Engineer: The site on this DUF2384 domain-containing protein from Chitinophaga mixes hydrophobic side chains with charged ones and exposed backbone. How does a helical minibinder cover such a surface without stranding polar groups away from water?

The target is: MNASPVKGKSGKEEREKSFVKKGGGDLLDSFESILGLQTIMFTEKEKIVKRGISKEQLAAIKEVFEFDYNTLSDLLAVTDRTLHLKKGKETFSMIVSDRIMALVELYSYGYAVFGDKDLFHTWMKSPNRALGGRMPLEVIETHPGLLEVRSLIRKVRKGV

The starting binder is: MQTLEELLREMIEDFDAFDSALEFLEQRARGTRAGRRFKRRVIRQARALRRYYRDRIEEHARRQ

Backbone model:
């Protein structure tokens, strides 16, 4: 009779719909706050950067966006040794924290626009004609490149 | 007021981004559920963008 009802699995769908977020205090400490960061006002992001992003927060970001430390080292322009010297609540410099924030903004936006983390990761690792045949992942190693990749993502978003 | 040249350049850049996205999907995401969903979205957006630019070009011509 009713063979089909039933399997309410709310967690995954709510995670996808929760990317519209507000608030400041413990941003970058939860899966939901990290995924929603691109919707947060610049004043809150600026406060976080000036306070400094902690190693704990970076570890959460790494987990959410599925980076490895070699990739983070390249993207943040710091050595693996520098990344390992920080522990727990110790914070990175404002320059490094600003770079971490830019990565979180880009990836949270990319996850939202593409609607699928694996599709977005594949796109980031694929040669792209609009980038002269380079992968977005290598292009975002510089600030001008990061802005260009964000522009590409924006152009395919709904609501021109 | 945006010039016609600026409007056309904006349009070309936007459609180049869609062409690049469709090329990606054909080459790297063919046959996946996520790829098919994103492709439908990209095509729908491109159609909306075509209408948008048609309207803006017509408006520009009226302001001659």
């Amino acid at each position: 009779m009713n063979a089909s009802p039933v399997k309410g699995k709310s967690g995954k769908e709510e995670r996808e719909k929760s990317f519209v977020k507000k608030g400041g205090g413990d941003l970058l400490d939860s899966f939901e706050s990290i995924l929603g960061l691109q919707t947060i006002m610049f004043t809150e992001k600026e406060k976080i950067v000036k306070r400094g992003i902690s190693k704990e927060q970076l570890a959460a970001i790494k987990e959410v966006f599925e980076f490895d430390y070699n990739t983070l080292s390249d993207l943040l322009a710091v050595t693996d040794r520098t990344l390992h010297l920080k522990k727990g609540k110790e914070t990175f410099s404002m320059i490094v924290s600003d770079r971490i924030m830019a990565l979180v903004e880009l990836y949270s936006y990319g996850y939202a626009v593409f609607g699928d983390k694996d599709l977005f990761h594949t796109w980031m690792k694929s040669p792209n004609r609009a980038l002269g045949g380079r992968m977005p992942l290598e292009v975002i190693e510089t600030h001008p490149g990061l802005l260009e990749v964000r522009s590409l993502i924006r152009k395919v978003r709904k609501g021109v | 007021m945006q010039t016609l040249e600026e409007l056309l350049r904006e349009m070309i850049e936007d459609f180049d981004a869609f062409d690049s996205a469709l090329e990606f999907l054909e080459q790297r995401a063919r046959g996946t559920r996520a790829g098919r969903r994103f492709k439908r979205r990209v095509i729908r957006q491109a159609r909306a963008l075509r209408r948008y630019y048609r309207d803006r070009i017509e408006e520009h011509a009226r302001r001659q």

Analyst: The structures and binding effects here are a model's plausible estimates, not measurements. Residues numbered up to 64 are the binder's, and those above 100 are the target's. Each design is compared with the parent, the best design so far.

Engineer: D14 forms a salt bridge with K155, D19 grazes R129, and R28 hydrogen-bonds to S126. With D14H+D19L+R28K, would binding remain the same?

Analyst: No, it is predicted to decrease, and no reliable pose emerges. Losing polar links may contribute, but no substitution can be singled out.

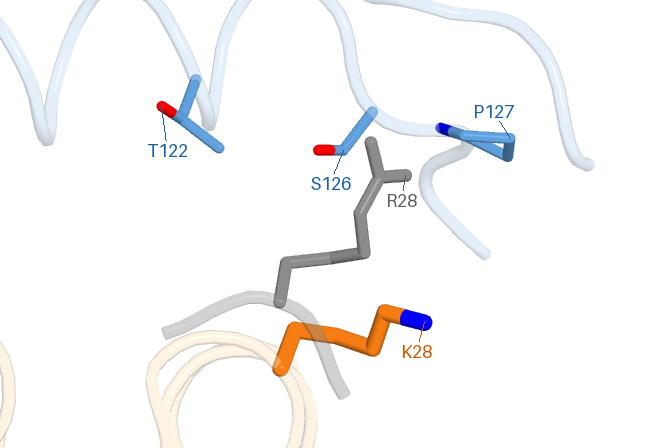
R28K overlaid on the parent's pose near T122, S126 and P127, with the old side chain gray, the new orange and target residues blue. In every panel, a dashed line is a polar contact in that particular model; only those that persist from model to model count as bonds in the text.

Engineer: F24 rests against L119, T122, W123 and S126. How does F24I affect the favorability of binding?

Analyst: It goes down in the prediction, leaving the placement uncertain. Isoleucine probably cannot span the surface that the ring covers.

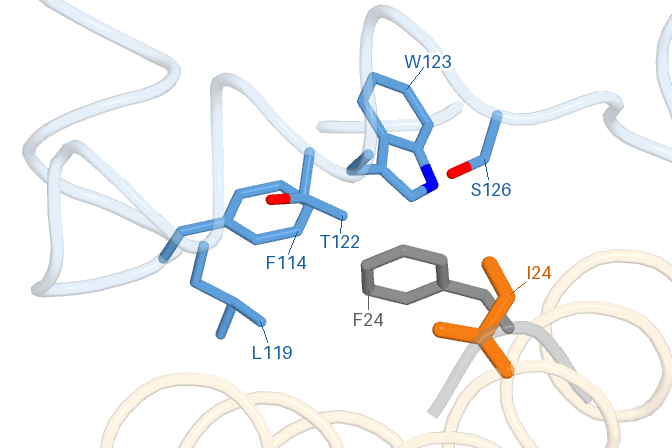
F24I overlaid on the parent's pose near F114, L119, T122, W123 and S126.

Engineer: D14 pairs with K155, A34 contacts D116, and G35 brushes L119. Say we introduce D14Y+A34H+G35L. Gain, loss, or no real change?

Analyst: A predicted loss, without a dependable pose. Enlarging two small residues may crowd the second helix against the target.

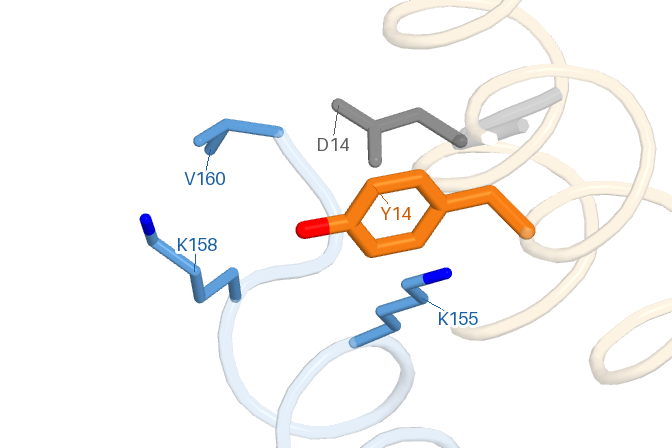
D14Y near K155, K158 and V160.

Engineer: A48 has no steady target contact. What happens with A48E?

Analyst: Predicted binding stays level, so the parent stands. The glutamate only skims G159, apparently too peripheral to matter.

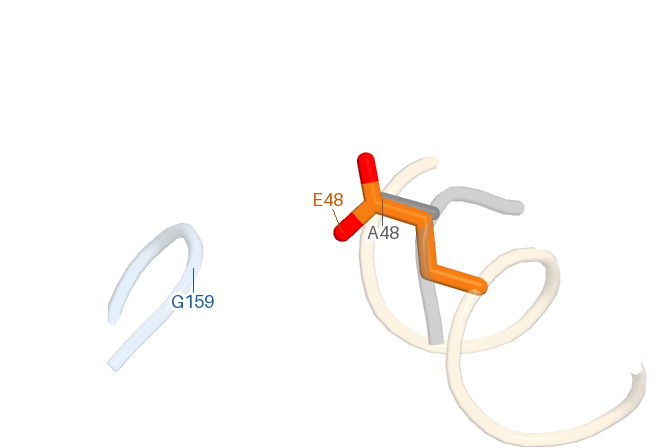
A48E near G159.

Engineer: A21, on the first helix, just reaches V156. What would you expect from A21M?

Analyst: Expect much stronger binding, and this becomes the parent. M21 nestles against F114, W123 and V156, while L25 gains contact with L119. The flexible, nonpolar chain probably fills hydrophobic space that alanine leaves empty.

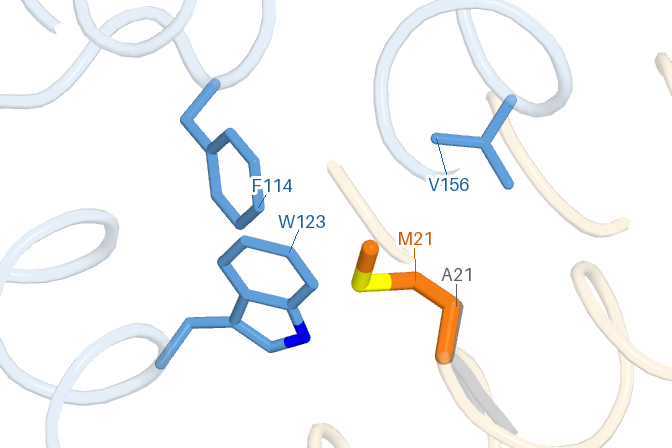
A21M near F114, W123 and V156.

Engineer: F18 contacts K155 and V156, E23 pairs with R129, and F24 covers the patch around W123. Would F18D+E23Q+F24I leave binding the same?

Analyst: No, predicted binding falls sharply, with no trustworthy pose. F24I is unfavorable alone in the earlier parent, and removing another ring and a salt bridge may compound that.

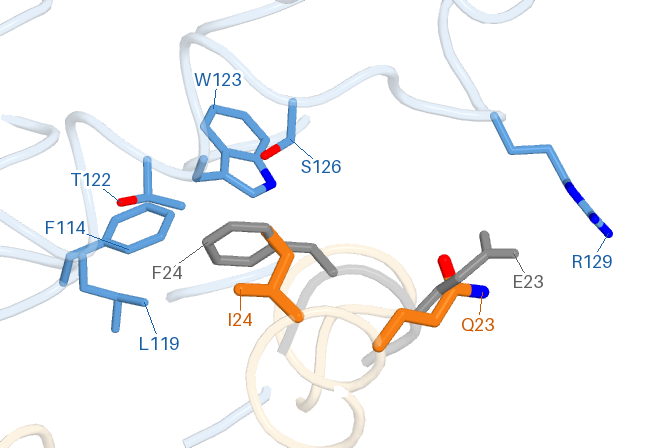
F24I and E23Q near L119, T122, W123, S126 and R129.

Engineer: D14 pairs with K155, A34 meets D116, and R41 hydrogen-bonds to the V113 backbone. How does D14N+A34L+R41D affect favorability?

Analyst: The computed favorability drops steeply, and the placement is unresolved. Aspartate cannot replace arginine as a hydrogen-bond donor, and leucine may crowd D116, though the effects are inseparable here.

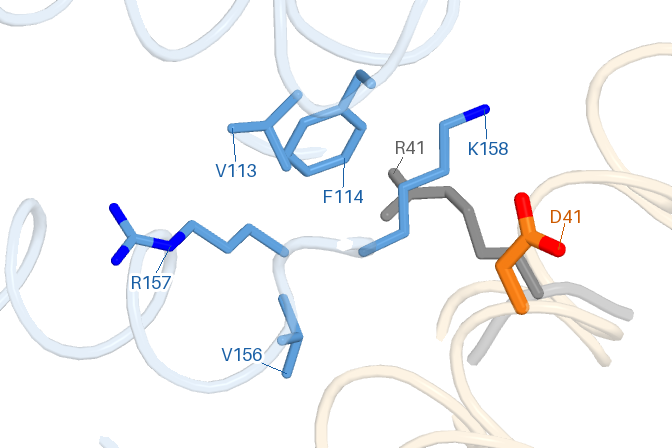
R41D near V113, F114 and V156.

Engineer: F18 lies against K155 and V156. Is F18H a gain, a loss, or neither?

Analyst: No real change is predicted, and the parent stays. H18 keeps the V156 contact, suggesting a smaller polar ring suffices. E13 replaces D14 as the salt-bridge partner of K155.

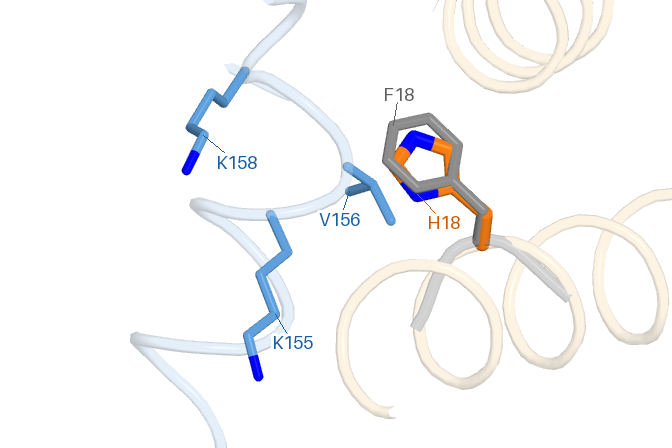
F18H near K155, V156 and K158.

Engineer: F38, on the second helix, sits against V113, F114 and L119. What happens with F38Y?

Analyst: Modelled binding deteriorates greatly. Tyrosine touches the same residues, so the contacts don't explain it. Burying its hydroxyl without a partner is one possible cost.

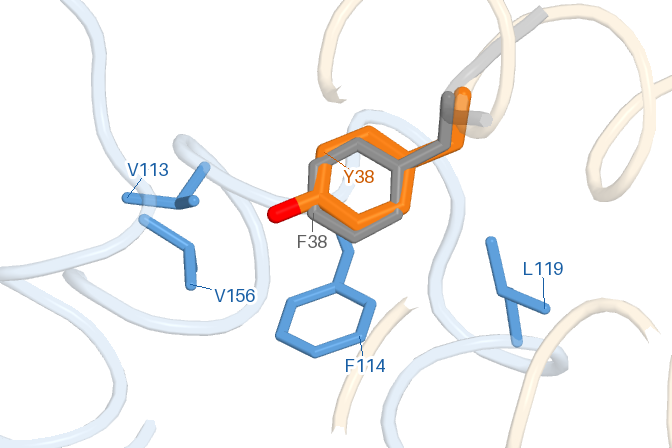
F38Y near V113, F114, L119 and V156.

Engineer: R28 now grazes T122, S126 and P127, G35 brushes L119, and Q45 leans on K158. What would you expect from R28N+G35L+Q45S?

Analyst: Expect much weaker binding. L35 presses on L119, but N28 and S45 make only glancing contacts, and A17, L25 and A34 lose their packing. Leucine may be wedging the surfaces apart.

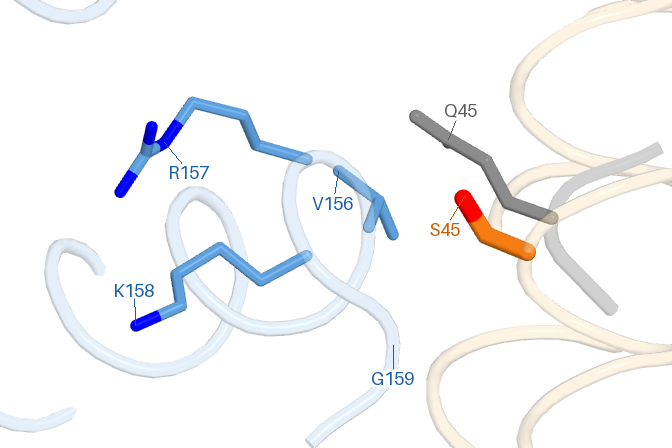
Q45S near V156, R157, K158 and G159.

Engineer: F18 contacts K155 and V156, F38 contacts V113, F114 and L119, and V42 has no steady partner. With F18H+F38M+V42I, would binding remain the same?

Analyst: No, it is predicted to increase, and all three join A21M in the parent. M38 fits against F114 and L119, and I42 reaches V156. H18 hydrogen-bonds to the K155 backbone, and R41 and Q45 to that of V156, although D14 loses its salt bridge. Since F18H alone is neutral, repacking at 38 and 42 plausibly contributes.

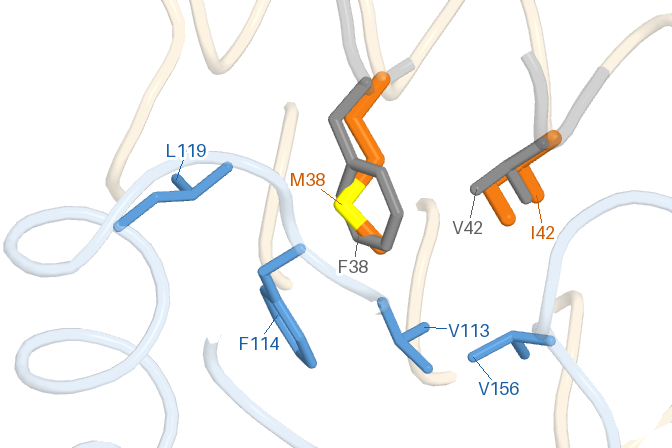
F38M and V42I near V113, F114, L119 and V156.

Engineer: S20 skims N128, R129 and A130, while R30 and R51 lack steady target contacts. How does S20T+R30A+R51V affect favorability?

Analyst: It is essentially unaffected in the prediction, so none is kept. T20 hydrogen-bonds to R129 while R28 loses its packing on T122, perhaps an even trade.

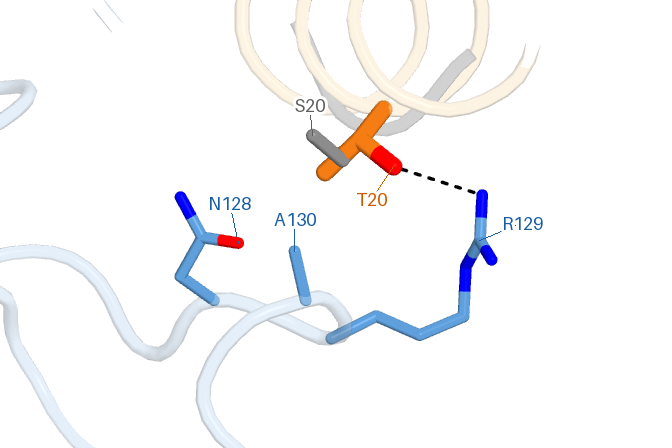
S20T near N128, R129 and A130.

Engineer: A34 sits against D116. Say we introduce A34Y. Gain, loss, or no real change?

Analyst: A large predicted loss. Y34 still contacts D116, Q45 gains a bond to the R157 backbone, and R28 loses its T122 packing. The ring may be too bulky for this close approach.

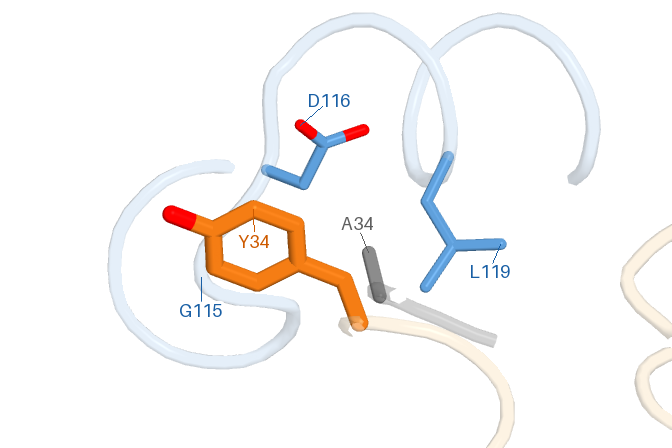
A34Y near G115, D116 and L119.

Engineer: I12 and L22 make no steady target contact, and S20 lightly touches the R129 loop. What happens with I12R+S20T+L22A?

Analyst: Computed binding stays level, and the parent is retained. R12 and A22 remain off the interface. T20 again bonds to R129, possibly gaining little over bonding to water.

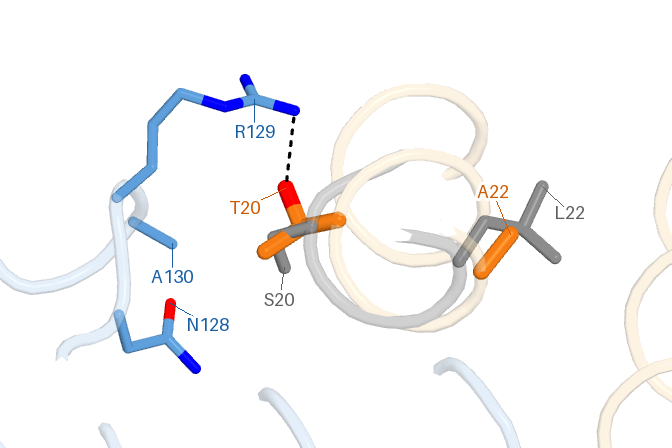
S20T and L22A, with target residues N128, R129 and A130.

Engineer: D14 now only grazes K155, S20 borders the R129 loop, and K39 has no steady partner. What would you expect from D14F+S20T+K39L?

Analyst: Expect far weaker binding, with no credible pose. S20T is tolerated elsewhere, so suspicion falls on replacing two charged residues with hydrophobic ones, though their sparse contacts offer no explanation.

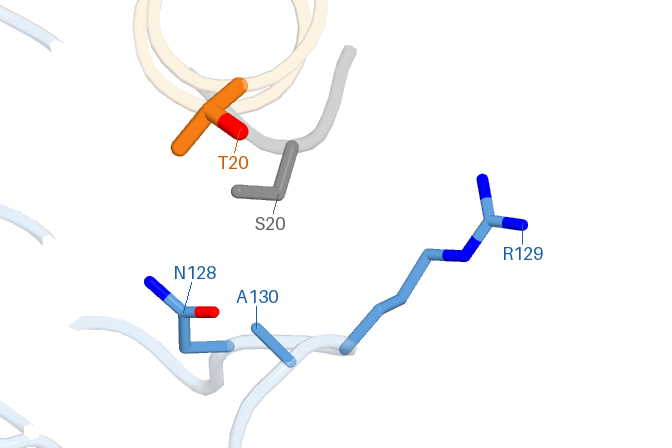
S20T beside N128, R129 and A130.

Engineer: A17 contacts K155, H18 engages the K155 backbone and V156, and F24 covers the W123 patch. Would A17W+H18E+F24A leave binding the same?

Analyst: No, predicted binding decreases greatly, and the binder cannot be placed reliably. Removing the F24 ring is a likely cause, though the other substitutions may contribute.

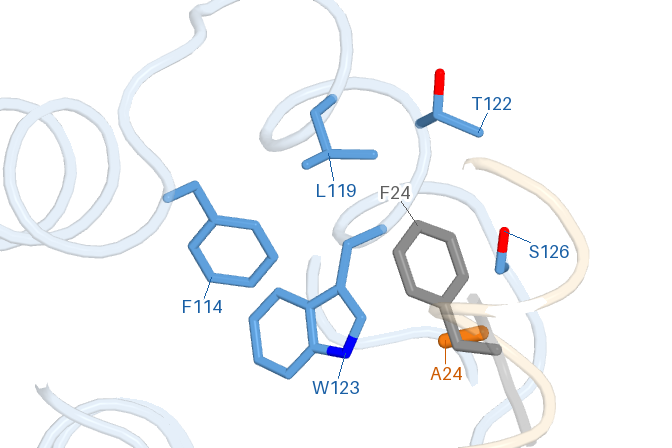
F24A overlaid on the parent's pose near F114, L119, T122, W123 and S126.

Engineer: L25 contacts L119, while E10 and Y52 have no steady partners. How does E10W+L25F+Y52M affect favorability?

Analyst: It goes down markedly in the prediction. F25 reaches F114 and L119, and D14 regains its salt bridge, but M38 loses L119 and H18 loses V156. With W10 and M52 off the interface, the new ring may be displacing its neighbors.

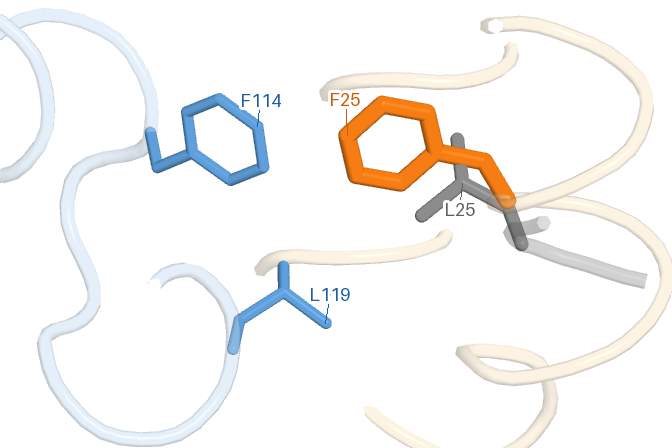
L25F near F114 and L119.

Engineer: E13 grazes K155, R37 grazes G115, and Q45 bonds to the V156 backbone and contacts K158. Is E13W+R37N+Q45W a gain, a loss, or neither?

Analyst: A large computed loss. W45 bonds to the K158 backbone and lies against K158 and V160, while W13 and N37 offer little contact. H18 loses its V156 packing and R41 its V156 bond, suggesting that bulk at the edge disturbs the center.

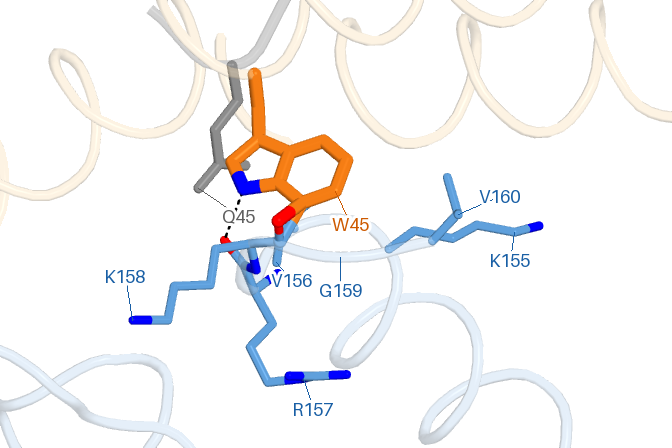
Q45W near V156, K158 and V160.

Engineer: F24 contacts L119, T122, W123 and S126, G35 brushes L119, and A48 has no steady partner. What happens with F24L+G35P+A48G?

Analyst: Predicted binding deteriorates severely, and the pose changes. L24 retains only T122. Proline and glycine may also destabilize the second helix.

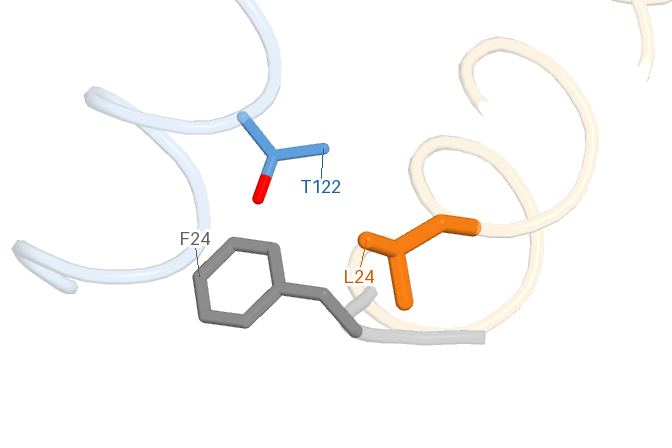
F24L near T122, with the parent overlaid on the new pose.

Engineer: Which design is best overall?

Analyst: The one carrying F18H+A21M+F38M+V42I, which has a confidently modelled interface and is predicted to bind far better than the start.

Its sequence is: MQTLEELLREMIEDFDAHDSMLEFLEQRARGTRAGRRMKRRIIRQARALRRYYRDRIEEHARRQ

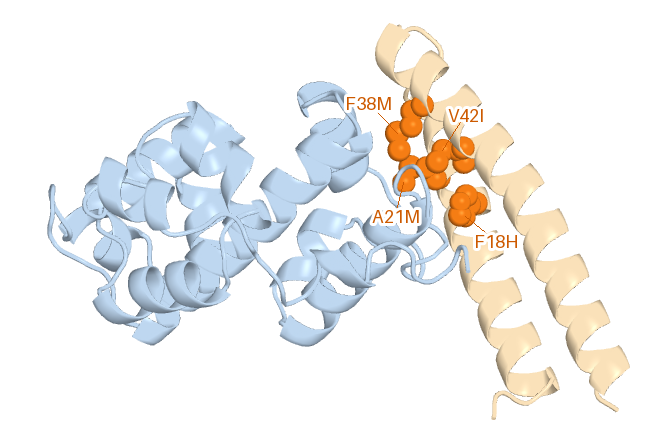
The final complex, with the target pale blue, the binder pale orange and side chains that differ from the start as orange spheres.

Engineer: What does this target want from a binder?

Analyst: The predictions favor a closely fitted hydrophobic center. The clearest evidence supports methionine at 21, against F114, W123 and V156, and phenylalanine at 24, across L119, T122, W123 and S126. Medium-sized nonpolar L25, M38 and I42 extend that surface, although the last two are supported only together with H18.

Around it, the favored design offers hydrogen bonds from H18, R41 and Q45 to the target's backbone, and acidic D16 and E23 to R129. The predictions argue for keeping 34 small and avoiding tyrosine at 38 or a smaller aliphatic residue at 24. Less certainly, because those substitutions come in groups, they disfavor added bulk at 25, 35 and 45. An extra contact seems worth little when it unseats the packing already there.